A tryptophan on one of the target's helices marks this site, beside a patch of nonpolar side chains and the edge of a β-strand. The target is a solute-binding protein family 3/N-terminal domain-containing protein from Pseudomonadota, and its partner is a 63-residue minibinder.

Target sequence: MPGVLAGKFDFVATSVSIRPERVVKYAYTVPIAEGTVYTMKRAGDDSINSIDDLAGKVVGTQLASGGEANSKEFEANLKERGLGGYKELKLYTAYPESYLALANGEIDVVVQTLPNLAVVVKEHPGVFELGHAMTGKSYMCWVTRPADTDLRDYLSSKIIEMRDNGKLHELMDKWFGFRMDIPDSGFLPEGAL

Starting binder: VRRRARVEVEFDDDDDDSPAAREIRRVVEELRDPDGEVDVDRLLERVAILAVIAGDVRLSGLR

Predicted starting complex, target first:
């Protein structure tokens, strides 16, 4: 993100959360995908049947990620509701380390965005299972420098073109194994560039 | 309007070895012409969804 502002990069394509403080510092495209934060558990783990079952569990996610921020926020919510927090929140340098830790029993749950977890579940049949949404629905957008709204508009027009001609869904089928619908509007807070 | 550019792609150190990151790099080099330029529309059609799962994908040369 800072590299875009400094002019090192023209845009960032990945899990850029939509936040009021960012939408006045960066120009956001239309969404490319849903970035709702989910859990992943070992296949067949019957002890986790709702998001609240994370109380007393060992939760793993990536250090300095949206997963860390959301996991801490949800733990505070669990405590406020009298359900108790996690047994432990373990932070990994890279998500693949957390997937290995889940598989070998060191943690009970990984917290990550839905598309990334869906790929891992698909690539490891019988090992993992998608759990539950931790957040409300959220979106992934690309961002440009605030002055580069013409580049942002070009990128958005290409995303919309690929949605409308079926290319985006074709890629989602190939890489995620399922399709998402993306909105044209209503995903940005007031004051966005 | 189709855009051609000298596209460079960067990933965070931890993300540059994923299957998605490798595919993005491969497609960029496949589409690169002898002058070093890439058809940006064709690139996006191939890799837009890959960028979702490749970690932080950073692109330059689009201006």
């Amino acid at each position: 993100m800072p590299g875009v502002l400094a002019g090192k990069f023209d845009f960032v394509a990945t899990s850029v959360s939509i936040r009021p403080e960012r939408v006045v510092k960066y120009a956001y495209t239309v969404p490319i995908a849903e970035g709702t934060v989910y859990t992943m558990k070992r296949a067949g783990d019957d002890s986790i049947n709702s998001i609240d079952d994370l109380a007393g569990k060992v939760v793993g996610t990536q250090l300095a990620s949206g997963g860390e921020a959301n996991s801490k926020e949800f733990e505070a919510n669990l405590k406020e509701r009298g359900l108790g927090g996690y047994k432990e929140l373990k932070l990994y340098t890279a998500y693949p380390e957390s997937y290995l830790a889940l598989a070998n029993g060191e943690i009970d749950v990984v917290v990550q965005t839905l598309p990334n977890l869906a790929v891992v579940v698909k690539e490891h049949p019988g090992v993992f299972e998608l759990g539950h949404a931790m957040t409300g629905k959220s979106y992934m957008c690309w961002v440009t420098r605030p002055a580069d709204t013409d580049l942002r508009d070009y990128l958005s027009s290409k995303i919309i073109e690929m949605r409308d001609n079926g290319k985006l869904h074709e890629l989602m089928d190939k890489w995620f194994g399922f399709r998402m619908d993306i909105p044209d509007s209503g995903f940005l807070p007031e004051g966005a560039l | 309007v189709r855009r051609r550019a000298r596209v460079e792609v960067e990933f965070d150190d931890d993300d540059d070895d994923s299957p998605a990151a490798r595919e993005i790099r491969r497609v960029v080099e496949e589409l690169r012409d002898p002058d070093g330029e890439v058809d940006v529309d064709r690139l996006l059609e191939r890799v837009a969804i890959l960028a979702v799962i490749a970690g932080d994908v950073r692109l330059s040369g689009l201006r």

All structures here are computed rather than measured, so read every effect on binding as a prediction. Each variant makes its swaps in the best binder so far, the incumbent, and is compared with it.

## Variant 1: positions 10 and 49

The swaps are glutamate 10 to alanine and isoleucine 49 to threonine. In the binder's first strand, Glu10 touches target Phe9; in its second helix, Ile49 nestles among target Ile32, Leu168, Leu171, Met172 and Phe176. With this pair, predicted binding ends up about where it was, and the starting design stays.

The pose shifts, and Ala10 makes a backbone hydrogen bond to target Thr14. Thr49 loses only Ile32 and hydrogen-bonds to the Leu171 backbone, suggesting that threonine's branched shape partly stands in for isoleucine's.

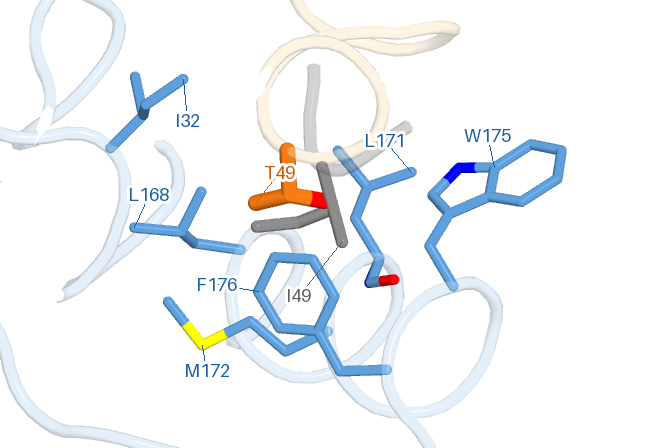
Isoleucine 49 to threonine, old side chain gray and new orange, with target Ile32, Leu168, Leu171, Met172, Trp175 and Phe176 in blue. In every panel, a dashed line is a polar contact in that particular model; a bond that most other predictions lack is treated as absent in the text.

## Variant 2: position 44

Leucine 44 to tyrosine alters a second-helix residue lying against target Trp142 and Lys158. The predicted effect on binding is strongly negative, and leucine stays. No reliable placement of the binder emerges; perhaps the rigid, hydroxyl-tipped ring is too large for this space.

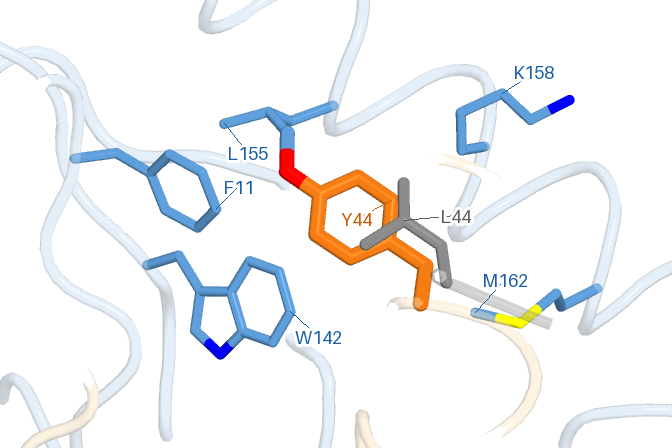
Leucine 44 to tyrosine, with target Phe11, Trp142, Leu155, Lys158 and Met162.

## Variant 3: position 62

Leucine 62 to valine shortens a side chain in the binder's tail that touches target Asp10, Phe11 and Leu151. According to the model, the swap increases binding, making this the incumbent.

Val62 gives up Leu151 but keeps its other partners and its backbone hydrogen bond to Asp10. Binder Asp56 and Arg58 now reach target Val12, so the smaller residue may let the adjoining strand settle better.

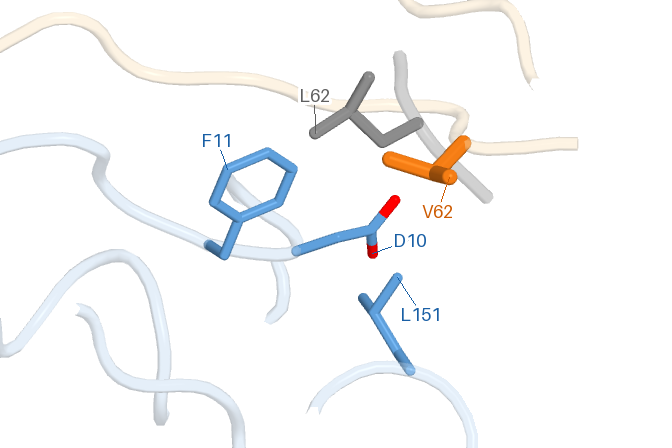
Leucine 62 to valine, with target Asp10, Phe11 and Leu151.

## Variant 4: positions 19 and 55

Proline 19 to glutamate, in the first helix, accompanies glycine 55 to alanine, in a loop. Pro19 grazes target Glu123 and Trp175, and Gly55 grazes target Ala13 and Thr14. The binder bearing both is predicted to fall far short of the incumbent and is dropped.

The pose shifts, and neither new residue keeps a consistent contact. The loop may need glycine's flexibility, or the helix proline's rigidity; the pair cannot separate these.

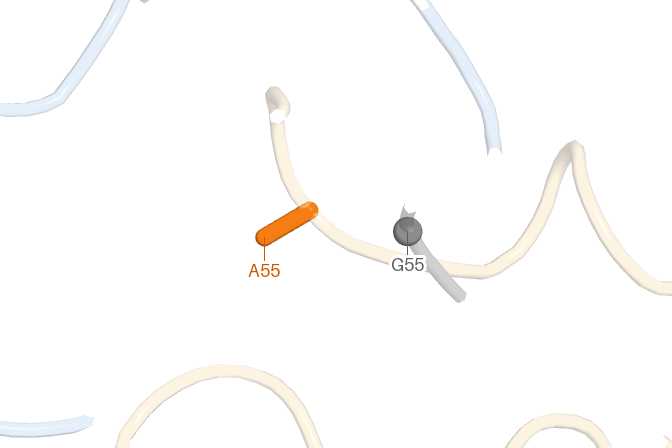
Glycine 55 to alanine, with the old binder overlaid on the new pose and no target residue near enough to draw.

## Variant 5: position 59

Leucine 59 to glutamine changes the second strand, where Leu59 shares backbone hydrogen bonds with target Asp10 and Phe11 and leans on the latter. Modelled binding drops, so leucine remains.

In the shifted pose, Gln59 loses the pairing and merely brushes target Arg19 and Arg22. Glutamine offers the same backbone groups, which suggests that the nonpolar side chain helps hold them in register.

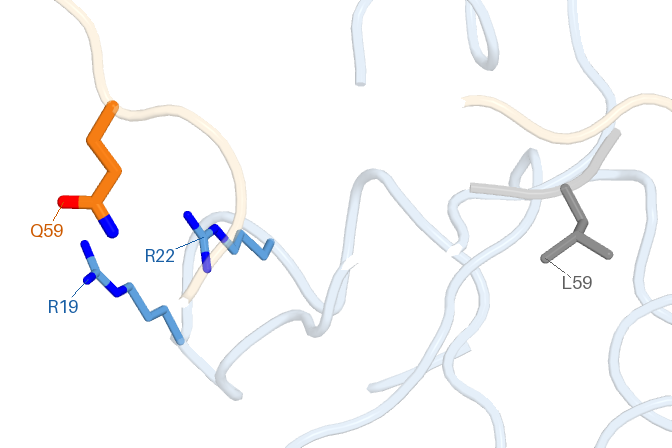
Leucine 59 to glutamine near target Arg19 and Arg22, with the old binder overlaid on the new pose.

## Variant 6: position 56

Aspartate 56 to glycine removes a second-strand side chain; Asp56 touches target Val12 and hydrogen-bonds to target Thr14. The computed verdict is essentially unchanged binding, and the incumbent stands.

Gly56 has no persistent contact, though binder Val57 gains one with target Ala13. The hydrogen bond appears dispensable, perhaps because water serves both groups about as well.

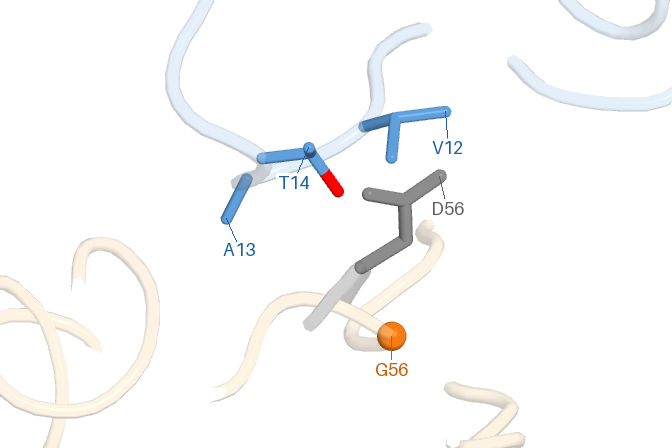
Aspartate 56 to glycine, with target Val12, Ala13 and Thr14.

## Variant 7: positions 53 and 55

Isoleucine 53 to proline is paired with glycine 55 to alanine. Ile53, in the second helix, meets target Pro115, Asn116, Val119 and Phe176, while Gly55 skims target Ala13 and Thr14. As for these swaps, predicted binding ends up far worse, and neither is kept.

The binder shifts, with Pro53 retaining only Asn116 and Val119, and Ala55 brushing target Val119 and Glu123. Proline lacks an amide hydrogen and may distort the helix, although the alanine could also be responsible.

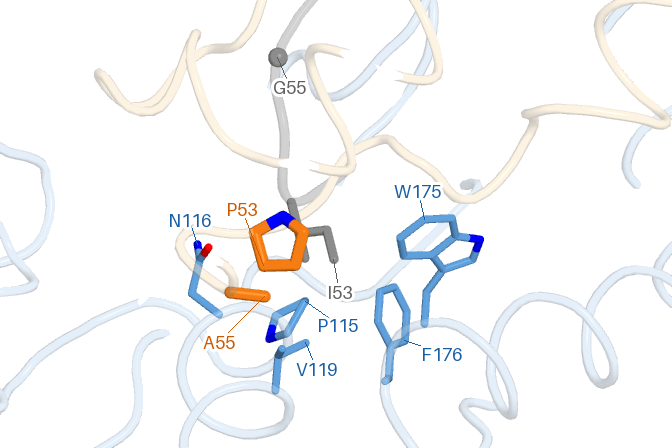
Isoleucine 53 to proline and glycine 55 to alanine, with target Pro115, Asn116, Val119, Trp175 and Phe176.

## Variant 8: positions 19 and 58

The swaps are proline 19 to lysine and arginine 58 to glutamine. Pro19 hardly reaches target Glu123 and Trp175; Arg58, in the second strand, rests on target Phe9 and Val12. The computed effect on binding is positive, and both carry forward.

Lys19 lies against Trp175, Gln58 keeps arginine's partners, and binder Leu44 gains target Phe11. Lysine's long hydrocarbon stem may suit the indole ring, but neither swap can be credited alone.

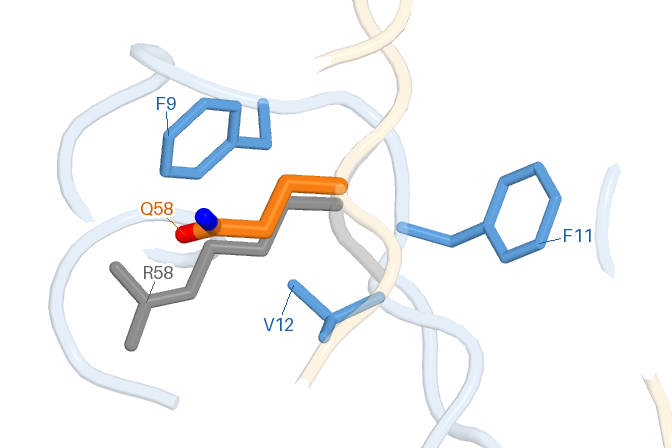
Arginine 58 to glutamine, with target Phe9, Phe11 and Val12.

## Variant 9: positions 19 and 20

Lysine 19 to proline and alanine 20 to methionine change first-helix neighbors that both touch target Trp175. The model indicates increased binding, and this variant becomes the incumbent.

Pro19 only grazes the tryptophan, whereas Met20 spans it and target Val119. Binder Val52 also gains a backbone hydrogen bond to target Ser15. A flexible nonpolar bridge is a plausible reason, though methionine is not tested alone.

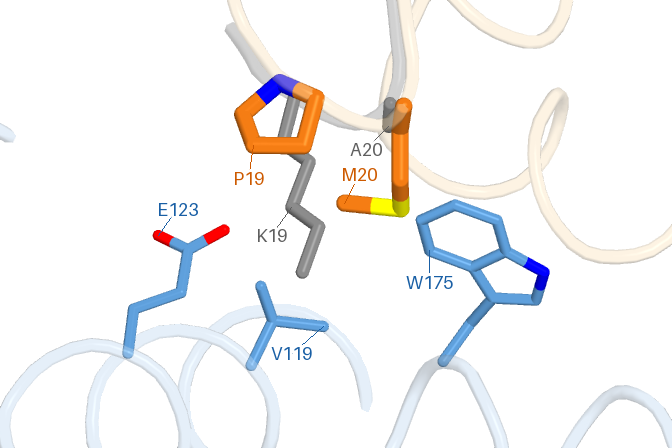
Lysine 19 to proline and alanine 20 to methionine, with target Val119, Glu123 and Trp175.

## Variant 10: positions 46 and 53

Arginine 46 to lysine joins isoleucine 53 to alanine in the second helix. Arg46 just reaches target Leu171, while Ile53 covers target Pro115, Asn116, Val119 and Phe176. This binder greatly underperforms the incumbent in the prediction and is discarded.

The pose is too uncertain to assign contacts. Losing isoleucine's nonpolar bulk seems a likelier cause than exchanging two positive residues, but neither is isolated.

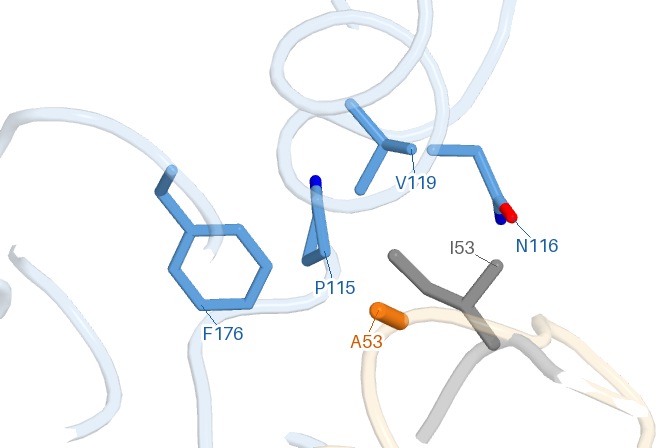
Isoleucine 53 to alanine, with target Pro115, Asn116, Val119 and Phe176.

## Variant 11: position 50

Leucine 50 to phenylalanine changes a second-helix residue resting on target Trp175. Binding drops sharply, per the model, and leucine stays.

Phe50 still touches the tryptophan, but binder Met20 loses target Val119 and binder Val62 loses target Phe11. The ring may crowd its neighbors, though these modest changes do not fully explain so large a loss.

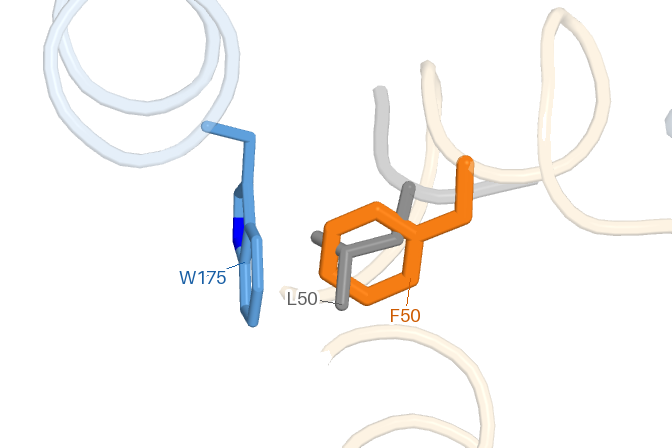
Leucine 50 to phenylalanine, with target Trp175.

## Variant 12: positions 59 and 60

Leucine 59 to arginine and serine 60 to valine both lie in the second strand. Leu59 pairs with target Asp10 and Phe11, and Ser60 touches target Phe9. The prediction is much weaker binding, so the incumbent stands.

The pose shifts and the pairing disappears: Arg59 meets target Ser65, and Val60 has no lasting partner. Together with the glutamine variant, this suggests that polar residues suit position 59 poorly, though valine may contribute.

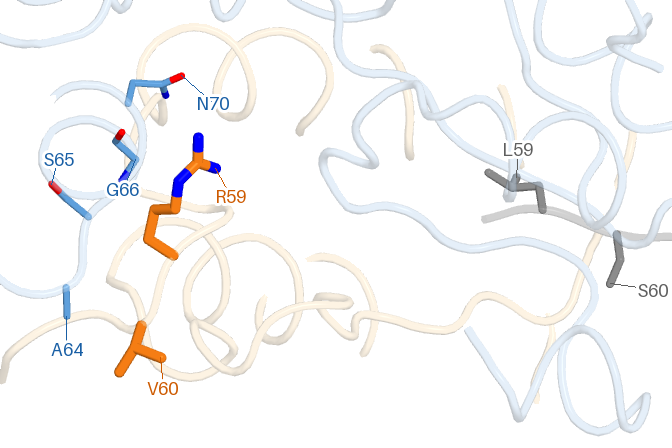
Leucine 59 to arginine and serine 60 to valine near target Ala64, Ser65, Gly66 and Asn70, with the old binder overlaid on the new pose.

## Variant 13: positions 45 and 49

Glutamate 45 to serine accompanies isoleucine 49 to asparagine in the second helix. Glu45 touches target Met162, and Ile49 occupies the nonpolar cluster around target Met172. With these swaps, modelled binding ends up far worse, and both are dropped.

The binder docks differently, with neither new residue steadily engaged. Asparagine is more polar than threonine and lacks its β-branch, which could explain the contrast with variant 1, but so could the serine.

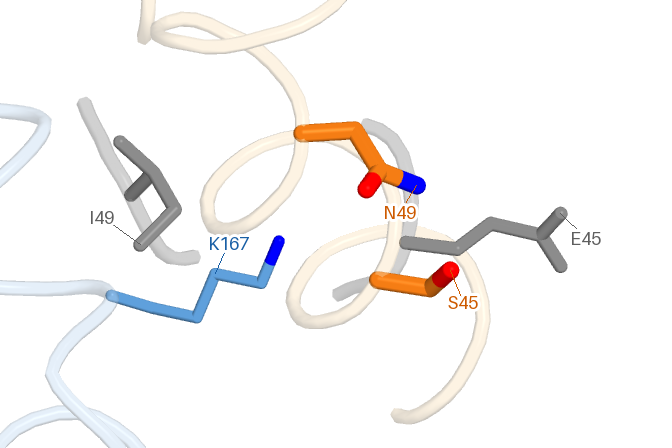
Glutamate 45 to serine and isoleucine 49 to asparagine near target Lys167, with the old binder overlaid on the new pose.

## Variant 14: positions 23 and 50

Glutamate 23 to glutamine, in the first helix, is combined with leucine 50 to phenylalanine. Both old residues contact target Trp175. The expected effect on binding is strongly negative, and the incumbent remains.

Gln23 only skims target Lys174 and Trp175. Phe50 keeps the tryptophan, while binder Met20 again loses target Val119. Given variant 11, phenylalanine alone could account for the result.

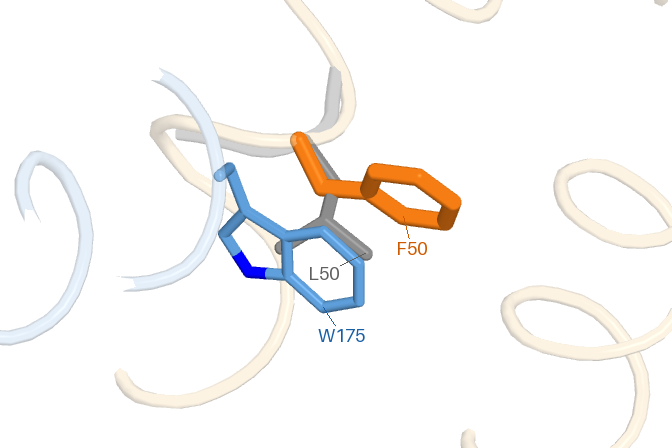
Leucine 50 to phenylalanine in this variant, beside target Trp175.

## Variant 15: position 8

Glutamate 8 to serine changes a first-strand residue in glancing contact with target Phe9. According to the model, it greatly decreases binding, so glutamate stays.

Ser8 still grazes Phe9, yet the pose shifts and binder Ile49 loses target Ile32. The local contacts do not explain this result.

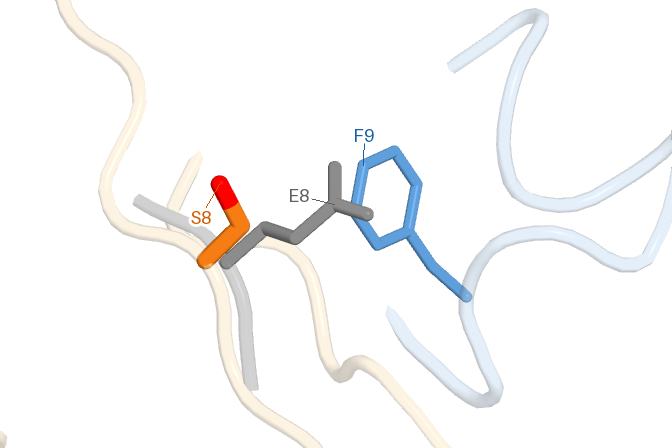
Glutamate 8 to serine near target Phe9, with the old binder overlaid on the new pose.

## What the target asks of a binder

The best design is variant 9, predicted to bind far better than the start, with a confidently modelled interface. It carries alanine 20 to methionine, arginine 58 to glutamine and leucine 62 to valine.

Final binder: VRRRARVEVEFDDDDDDSPMAREIRRVVEELRDPDGEVDVDRLLERVAILAVIAGDVQLSGVR

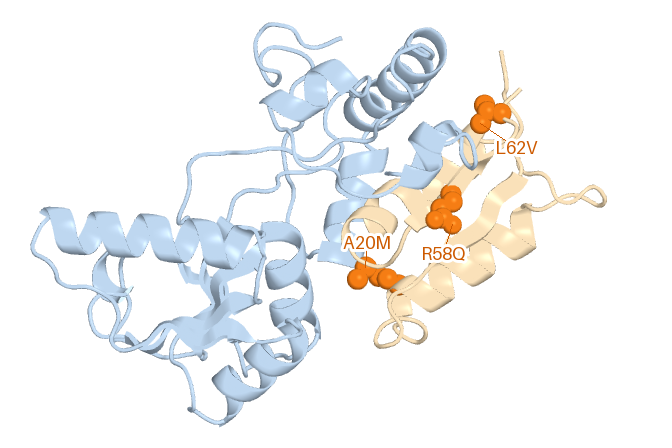
The final complex, target pale blue and binder pale orange, with side chains that differ from the start as orange spheres.

The predictions favor an aliphatic face on the binder's second helix: Leu44 against target Phe11 and Trp142, Leu50 against target Trp175, and Ile49, Val52 and Ile53 around target Phe176. In the favored design, the flexible Met20 extends this face from the first helix. Alongside it, binder Val57 and Leu59 pair with the target's strand, with leucine preferred at 59 and the smaller valine at 62. The Asp56 side chain appears optional.

The predictions disfavor tyrosine at binder position 44, phenylalanine at 50, polar residues at 59 and serine at 8. Less certainly, because the swaps come in pairs, they also argue against asparagine at 49, alanine or proline at 53, and alanine in place of the loop's Gly55.